# Side-chain replacements in a nanobody designed against a Nonomuraea methyltransferase

The target is a class I SAM-dependent methyltransferase from Nonomuraea.

Target sequence: LALHYVDDLDAVLAACRHCLSPGGRLLITVVHPVITSHEAHQSTEQARTDWVVDDYFHPGTRQRDWLGNTVTWHHRTIEDYVTALARAQFAITALRECPPRPDRFNGDMAALARRQRVPLFLLLAGSRA

Starting nanobody, numbered sequentially along the chain: QVQLQESGGGSVQAGGSLRLSCVASGSIDDIMRMDWYRQAPGKQRELVAGIDILGSTVYGDFVKGRFTISRDNAKNTVYLQMDSLKPEDTAVYYCAAGPLEFDGRFTDYWGHGTQVTVSS

Here is the predicted structure of the unmutated complex.
């Protein structure tokens, strides 16, 4: 479930709750707020050496250039996601920031090292109360 | 819908180079990652290289620095530069697209494939 595209998060979570029995489980993933916070309109020609986190507490749309098009994401803080789940009457059962799995890199230690520098994904699990 | 069209395949002697291109068209807002896969006769498709909206790249083990995936900053095109080609690289190469990889690599769209043949 790719909630970083969603403008009306509360409406989506309410629909999920409606479709679940009490005790039903919801698992969501988003691009991590560390990644979505800074707006980038242009790809660089050079490999990045760092990741800039900016405007973290200003929720709203963010735009990125991809394949000659602008892709729009909705930035939310971790607290925003947790609070939205609580408002939709889900009890949070897990929160993961999903470090890279070394076995996915087939011994490419440079690629693994680059992926270990910042979190890319946020996973939240909840149960319907 | 997204359409993916490969080009650049052909025949080459071992040690040679080829550059594959994949042009994406249609609803490309729906894709966050572009990959190259290959399939030799009697074998399963295997990931060759991928690039995503965040600038991350991945390569199959067999690549060992010989291939480079890249994109044109202003176009709907992804490239695979293949150097130091070996006969075992002979396969149909497919462009593929899908969402960001999280706990699995899912492919929503496939191209038709382009043949690469490497002679000894």
């Amino acid at each position: 479930l790719a909630l970083h595209y969603v403008d009306d998060l509360d409406a989506v979570l309410a629909a999920c709750r409606h479709c679940l029995s009490p005790g039903g489980r919801l698992l969501i993933t988003v691009v991590h707020p560390v990644i979505t916070s800074h707006e980038a309109h242009q790809s660089t020609e050079q490999a990045r050496t760092d990741w800039v986190v900016d405007d973290y507490f200003h929720p709203g749309t963010r735009q990125r250039d991809w394949l000659g098009n602008t892709v729009t994401w909705h930035h939310r803080t971790i607290e925003d996601y947790v609070t939205a789940l609580a408002r939709a009457q889900f009890a949070i059962t897990a929160l993961r920031e999903c470090p890279p799995r070394p076995d996915r890199f087939n011994g490419d230690m440079a690629a693994l090292a680059r992926r270990q520098r910042v979190p890319l994904f946020l996973l939240l699990a909840g149960s319907r109360a | 819908q997204v359409q993916l069209q490969e080009s650049g395949g052909g025949s080459v002697q071992a040690g040679g180079s080829l550059r594959l291109s994949c042009v994406a068209s249609g609803s490309i807002d729906d894709i966050m990652r572009m990959d190259w896969y290959r399939q030799a006769p009697g074998k399963q498709r295997e990931l060759v290289a991928g690039i995503d909206i965040l600038g991350s790249t991945v390569y199959g083990d067999f690549v060992k620095g010989r291939f480079t995936i890249s994109r044109d900053n202003a176009k709907n095109t992804v490239y695979l530069q293949m150097d130091s080609l070996k006969p075992e690289d002979t396969a149909v190469y497919y462009c593929a697209a899908g969402p960001l990889e999280f706990d699995g690599r899912f492919t929503d769209y496939w191209g038709h494939g382009t043949q690469v043949t490497v002679s000894s």

All structures here are predicted, and every binding outcome is computed from them rather than measured.

## Alanine in place of Leu100, asparagine in place of Glu101

In the binder's CDR3, Leu100 rests against target Phe121, which Glu101 only grazes. With these replacements, predicted binding is weaker than for the starting design, which remains the current lead. No reliable pose emerges, but alanine plausibly leaves the aromatic ring less covered.

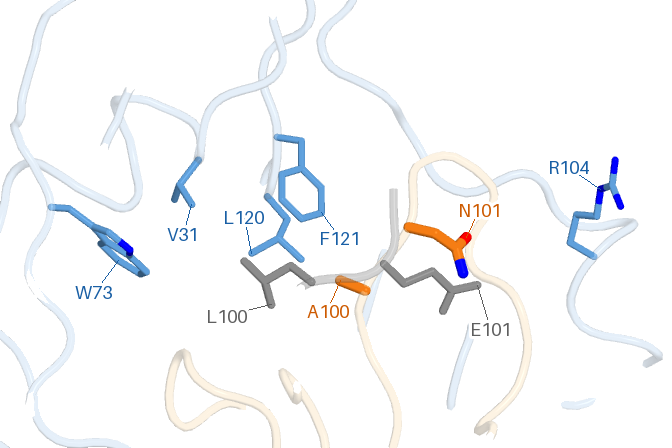
Replacements Ala100 and Asn101 near target Trp73 and Phe121, with old side chains gray, new ones orange and target residues blue. In every panel, a dashed line is a polar contact in that particular model; the text counts only contacts that most of the models share.

## Asparagine in place of Leu54, lysine in place of Asp103

Leu54 in CDR2 contacts target Ile35 and Trp73, while Asp103 in CDR3 forms salt bridges with target Arg101 and Arg104. Compared with the current lead, this mutant is predicted to bind worse. Its placement is uncertain. A polar amide on a hydrophobic patch or a positive charge facing arginines could be responsible.

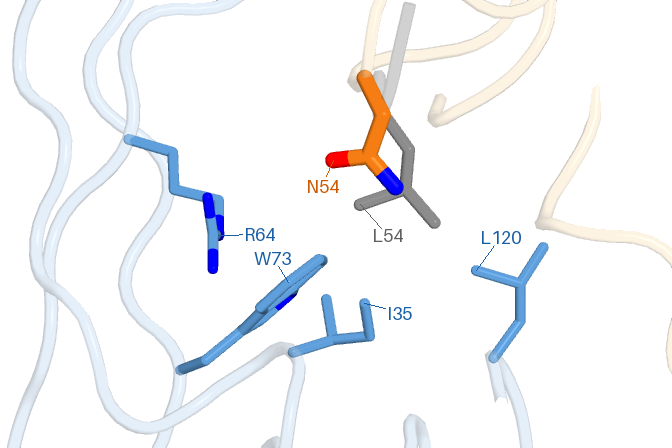
Asparagine in place of Leu54, overlaid on the earlier pose near target Ile35 and Trp73.

## Leucine in place of Met32, tyrosine in place of Phe102

Met32 in CDR1 lies against target Tyr5, and Phe102 in CDR3 against target Thr29, Cys98 and Phe121. The pair is computed to favor binding and is carried forward. Leu32 lightly touches target Tyr5, Trp66, Val71 and Trp73, and Tyr102 brushes target Arg115. Binder Ile28 gains contact with target Leu67, while Asp103 loses its bridge to target Arg101. These mixed changes do not clearly explain the gain.

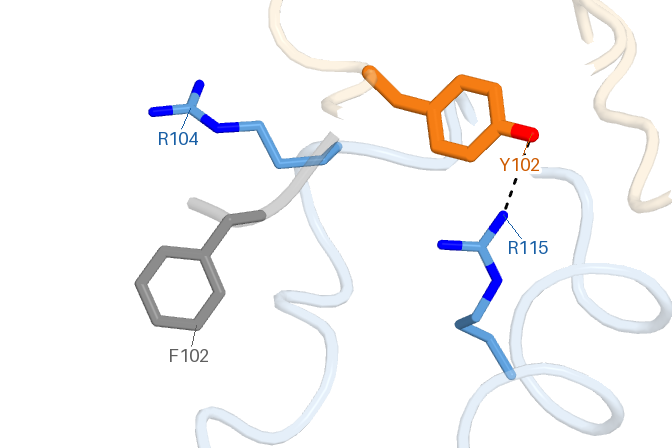
Tyrosine in place of Phe102 near target Arg104 and Arg115, with the old binder overlaid on the new pose.

## Tryptophan in place of Asp52, asparagine in place of Tyr102

Asp52 in CDR2 grazes target Trp66, as Tyr102 does target Arg115. For this mutant, modelled binding deteriorates sharply. No dependable pose is found. Tryptophan may crowd the region around target Trp66, although the replacements are not tested separately.

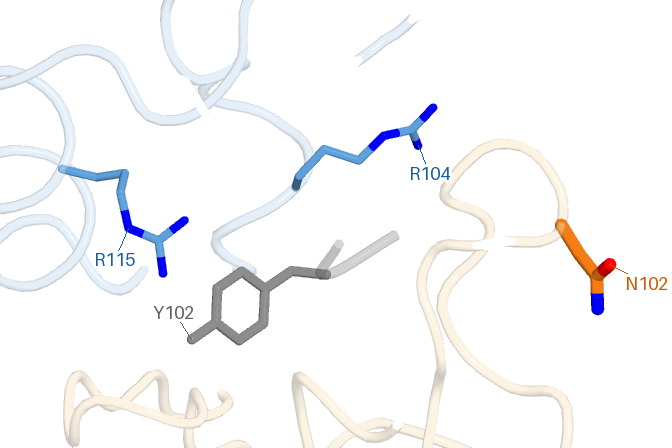
Asparagine in place of Tyr102, overlaid on the earlier pose near target Arg104 and Arg115.

## Serine in place of Arg33, phenylalanine in place of Ile53

Arg33 in CDR1 skims target Trp66, while Ile53 in CDR2 nestles among target Arg64, Trp66, Val71 and Trp73. Relative to the current lead, the mutant is expected to bind much worse. Its contacts cannot be assigned. A rigid ring may not fit the space isoleucine fills, or Arg33 may help support its loop.

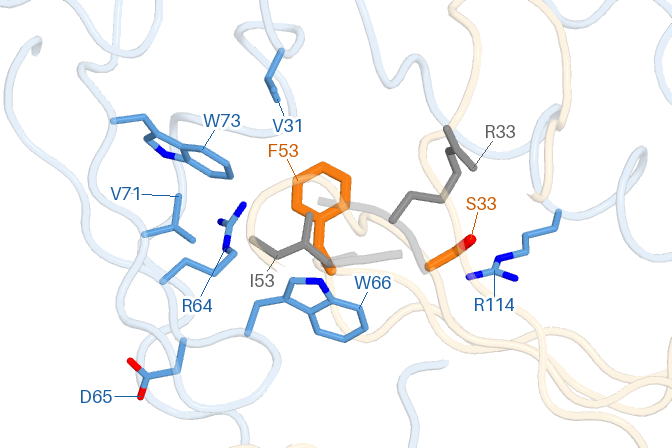
Replacements Ser33 and Phe53 near target Arg64, Trp66, Val71 and Trp73.

## Tyrosine in place of Ile53, tryptophan in place of Tyr102

Binder Ile53 occupies that same largely hydrophobic patch, and Tyr102 just reaches target Arg115. There is reason to expect that these replacements make binding much weaker. The pose is unresolved. Another setback with a ring at position 53 suggests limited room there, though Trp102 may contribute.

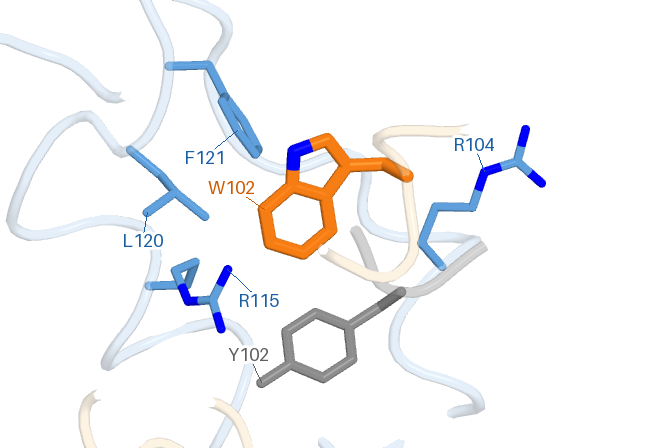
Tryptophan in place of Tyr102, overlaid on the earlier pose near target Arg115 and Phe121.

## Glycine in place of Ser56, leucine in place of Pro99

Ser56 in CDR2 brushes target Arg115, and Pro99 in CDR3 has no consistent target contact. With both replaced, predicted binding is far weaker than for the current lead. No reliable pose results, and the old contacts explain little. Both replacements increase backbone freedom and might loosen the loops.

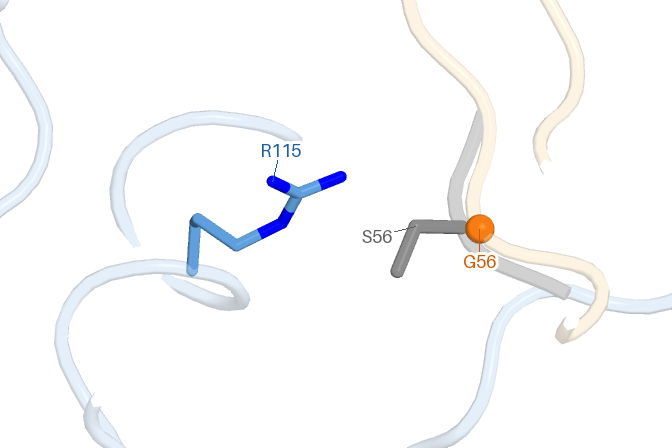
Glycine in place of Ser56, overlaid on the earlier pose near target Arg115.

## Isoleucine in place of both Met34 and Gly55

Met34 in CDR1 contacts target Trp66 and Leu67, while Gly55 in CDR2 skims target Gln46, Ala47 and Arg48. Set against the current lead, this mutant is predicted to bind better and takes its place. Ile34 retains the Leu67 contact, and Ile55 forms a backbone-to-backbone hydrogen bond with target Arg48. A branched residue may steady CDR2, but either replacement could supply the gain.

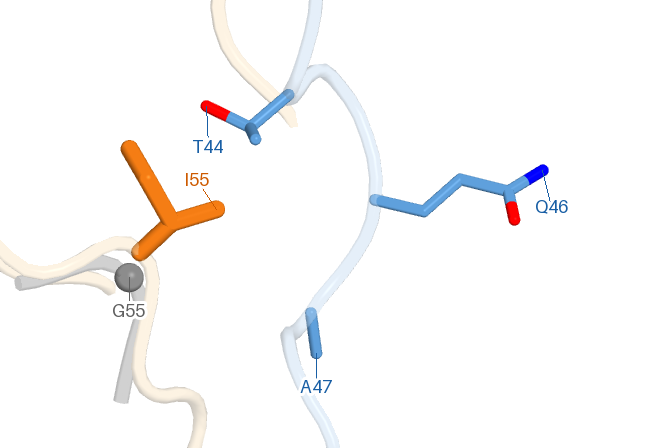
Isoleucine in place of Gly55 near target Thr44, Gln46 and Ala47.

## Phenylalanine in place of Ile34, glutamate in place of Arg105

Binder Ile34 rests on target Leu67, and Arg105 in CDR3 lightly touches target Arg104. The pair is computed to be strongly unfavorable for binding. Without a trustworthy pose, crowding by the ring and disturbance of CDR3 by the charge reversal both remain possible.

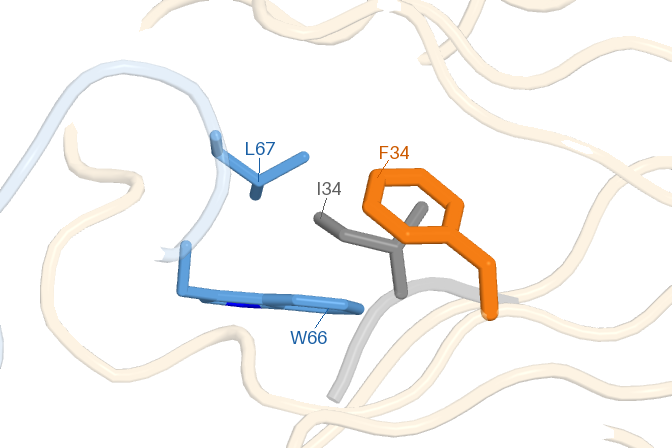
Phenylalanine in place of Ile34 near target Trp66 and Leu67.

## Aspartate in place of Val58, asparagine in place of Glu101

Val58 in CDR2 contacts target Asp108 and Ala111, and binder Glu101 grazes target Phe121. For this mutant, modelled binding deteriorates. Asp58 still meets Ala111 but brings its negative charge close to target Asp108, while Asn101 keeps the light Phe121 contact. Repulsion is a likely cause, although Asn101 also appears in the first mutant and may share responsibility.

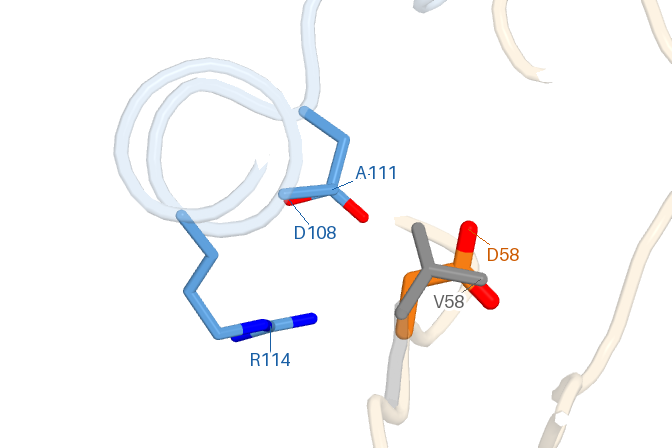
Aspartate in place of Val58 near target Asp108, Ala111 and Arg114.

## Glutamate in place of Ser56, leucine in place of Val58

Binder Ser56 now lacks a steady partner, while Val58 lies against target Asp108 and Ala111. Relative to the current lead, the mutant is expected to bind better, and both replacements are kept. Glu56 forms a salt bridge with target Arg114 and leans on Arg115, and Leu58 meets target Phe105 and Asp108. Neighboring contacts shift: binder Thr57 gains a hydrogen bond to target Arg114, and Ile55 loses its bond to target Arg48. Complementary charge and longer hydrophobic reach may both help.

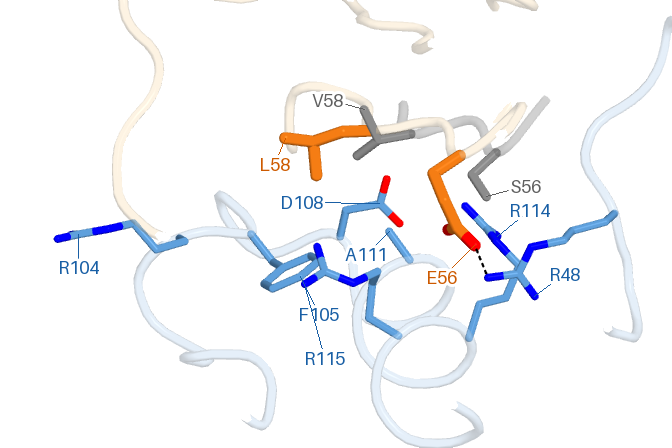
Replacements Glu56 and Leu58 near target Phe105, Asp108, Arg114 and Arg115.

## Phenylalanine in place of Leu58, asparagine in place of Tyr102

Binder Leu58 contacts target Phe105 and Asp108, and Tyr102 now sits against target Cys98 and Phe121. The replacements are expected to make binding neither stronger nor weaker, so the current lead stays. Phe58 meets target Ala111. Asn102 hydrogen-bonds to target Arg115 and the Cys98 backbone while still touching Phe121, but binder Thr57 loses its bond to target Arg114. Gains and losses may cancel. This tolerance of Asn102 points toward Trp52 as the earlier problem, albeit in a different background.

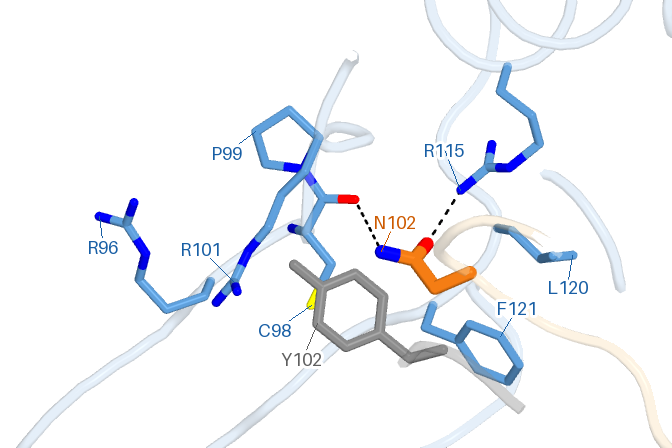
Asparagine in place of Tyr102 near target Cys98, Arg115 and Phe121.

## Tyrosine in place of Asp52, alanine in place of Gly104

Binder Asp52 skims target Trp66, and Gly104 in CDR3 just reaches target Arg104. With these replacements, predicted binding is far weaker than for the current lead. The mutant cannot be placed reliably. Both aromatics tried at position 52 accompany large losses, suggesting a need for small size or negative charge, though Ala104 could also strain CDR3.

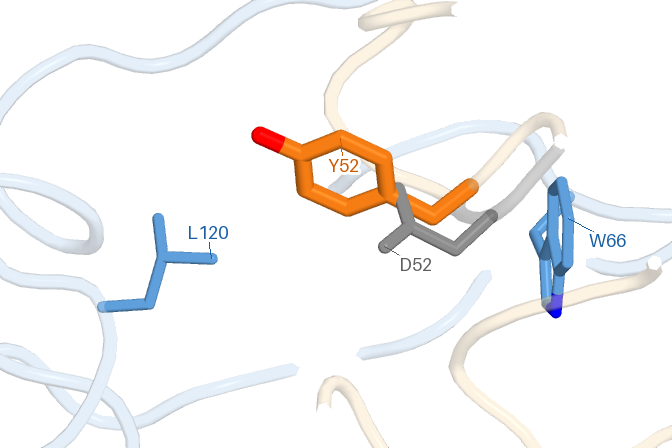
Tyrosine in place of Asp52 near target Trp66 and Leu120.

## Histidine in place of Ile31, valine in place of Thr107

Ile31 in CDR1 hydrogen-bonds through its backbone to target Trp66, while Thr107 in CDR3 makes no lasting target contact. Compared with the current lead, computed binding is better, and the pair is carried forward. His31 keeps the backbone bond, and Val107 still has no steady partner. Binder Leu32 settles against target Trp66, while framework Arg71 loses hydrogen bonds to the target backbone at Gln42 and Thr44. The contacts leave the gain largely unexplained.

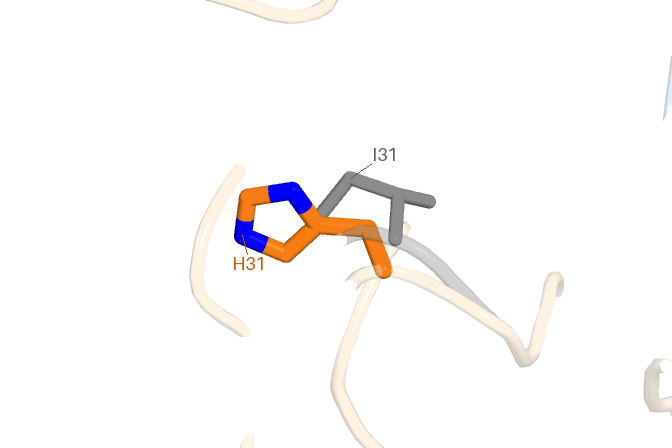
Histidine in place of Ile31, with no target residue close enough to be drawn.

## Proline in place of Arg33, glutamine in place of Leu54

Binder Arg33 grazes target Trp66. Binder Leu54 lies among target Ile35, Trp73 and Leu120, and its backbone bonds to target Arg48. For this mutant, modelled binding deteriorates greatly. No convincing pose is obtained. Proline may distort CDR1, and glutamine, like asparagine before it, probably suits the hydrophobic patch poorly.

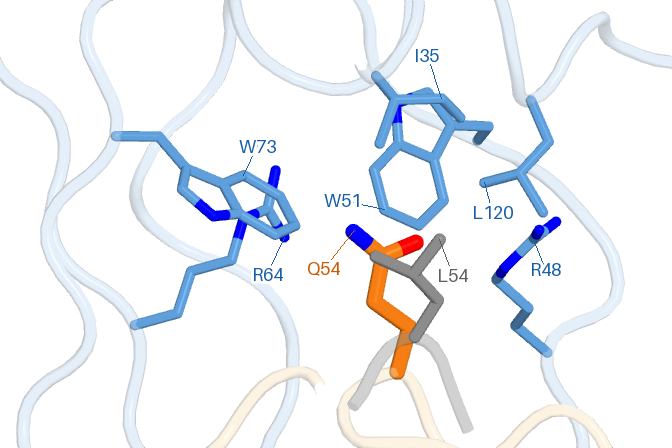
Glutamine in place of Leu54, overlaid on the earlier pose near target Ile35, Trp73 and Leu120.

## The final design and what the predictions favor

The best design carries His31, Leu32, Ile34, Ile55, Glu56, Leu58, Tyr102 and Val107. It is predicted to bind far better than the starting nanobody, with moderate confidence in the modelled interface.

Final sequence: QVQLQESGGGSVQAGGSLRLSCVASGSIDDHLRIDWYRQAPGKQRELVAGIDILIETLYGDFVKGRFTISRDNAKNTVYLQMDSLKPEDTAVYYCAAGPLEYDGRFVDYWGHGTQVTVSS

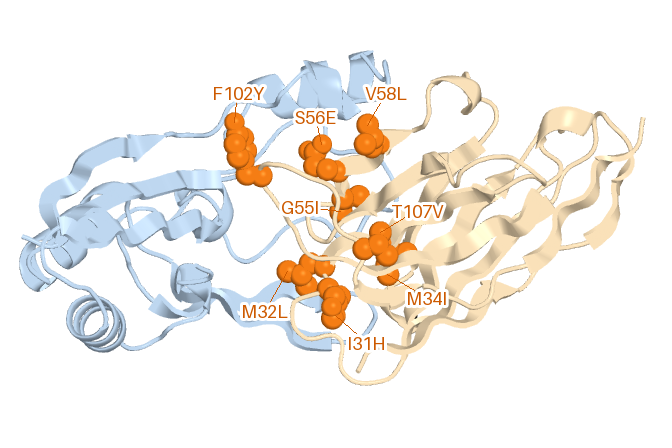
The final complex, with the target pale blue, the binder pale orange and side chains that differ from the start as orange spheres.

The predictions favor aliphatic side chains at binder positions 32, 34, 53 and 54, covering target Ile35, Trp66, Leu67, Val71, Trp73 and Leu120. Binder Leu100 and Tyr102 extend this coverage to target Phe121, although asparagine at 102 is tolerated alongside Phe58. Framework Arg71 and Asn73, never varied, add polar contacts to the target backbone.

Around this core, the models favor acidic residues facing arginines: binder Glu56 pairs with target Arg48 and Arg114, and Asp103 with target Arg104 and, once more, Arg101. Binder position 58, beside target Asp108, appears to prefer a hydrophobic side chain.

The predictions argue against aromatics at binder positions 34, 52 and 53, polar amides at 54, negative charge at 58, alanine at 100 and charge reversal at 103 or 105. They also suggest caution in adding or removing loop prolines. Because every replacement is tested with a partner, each single-position preference remains an inference.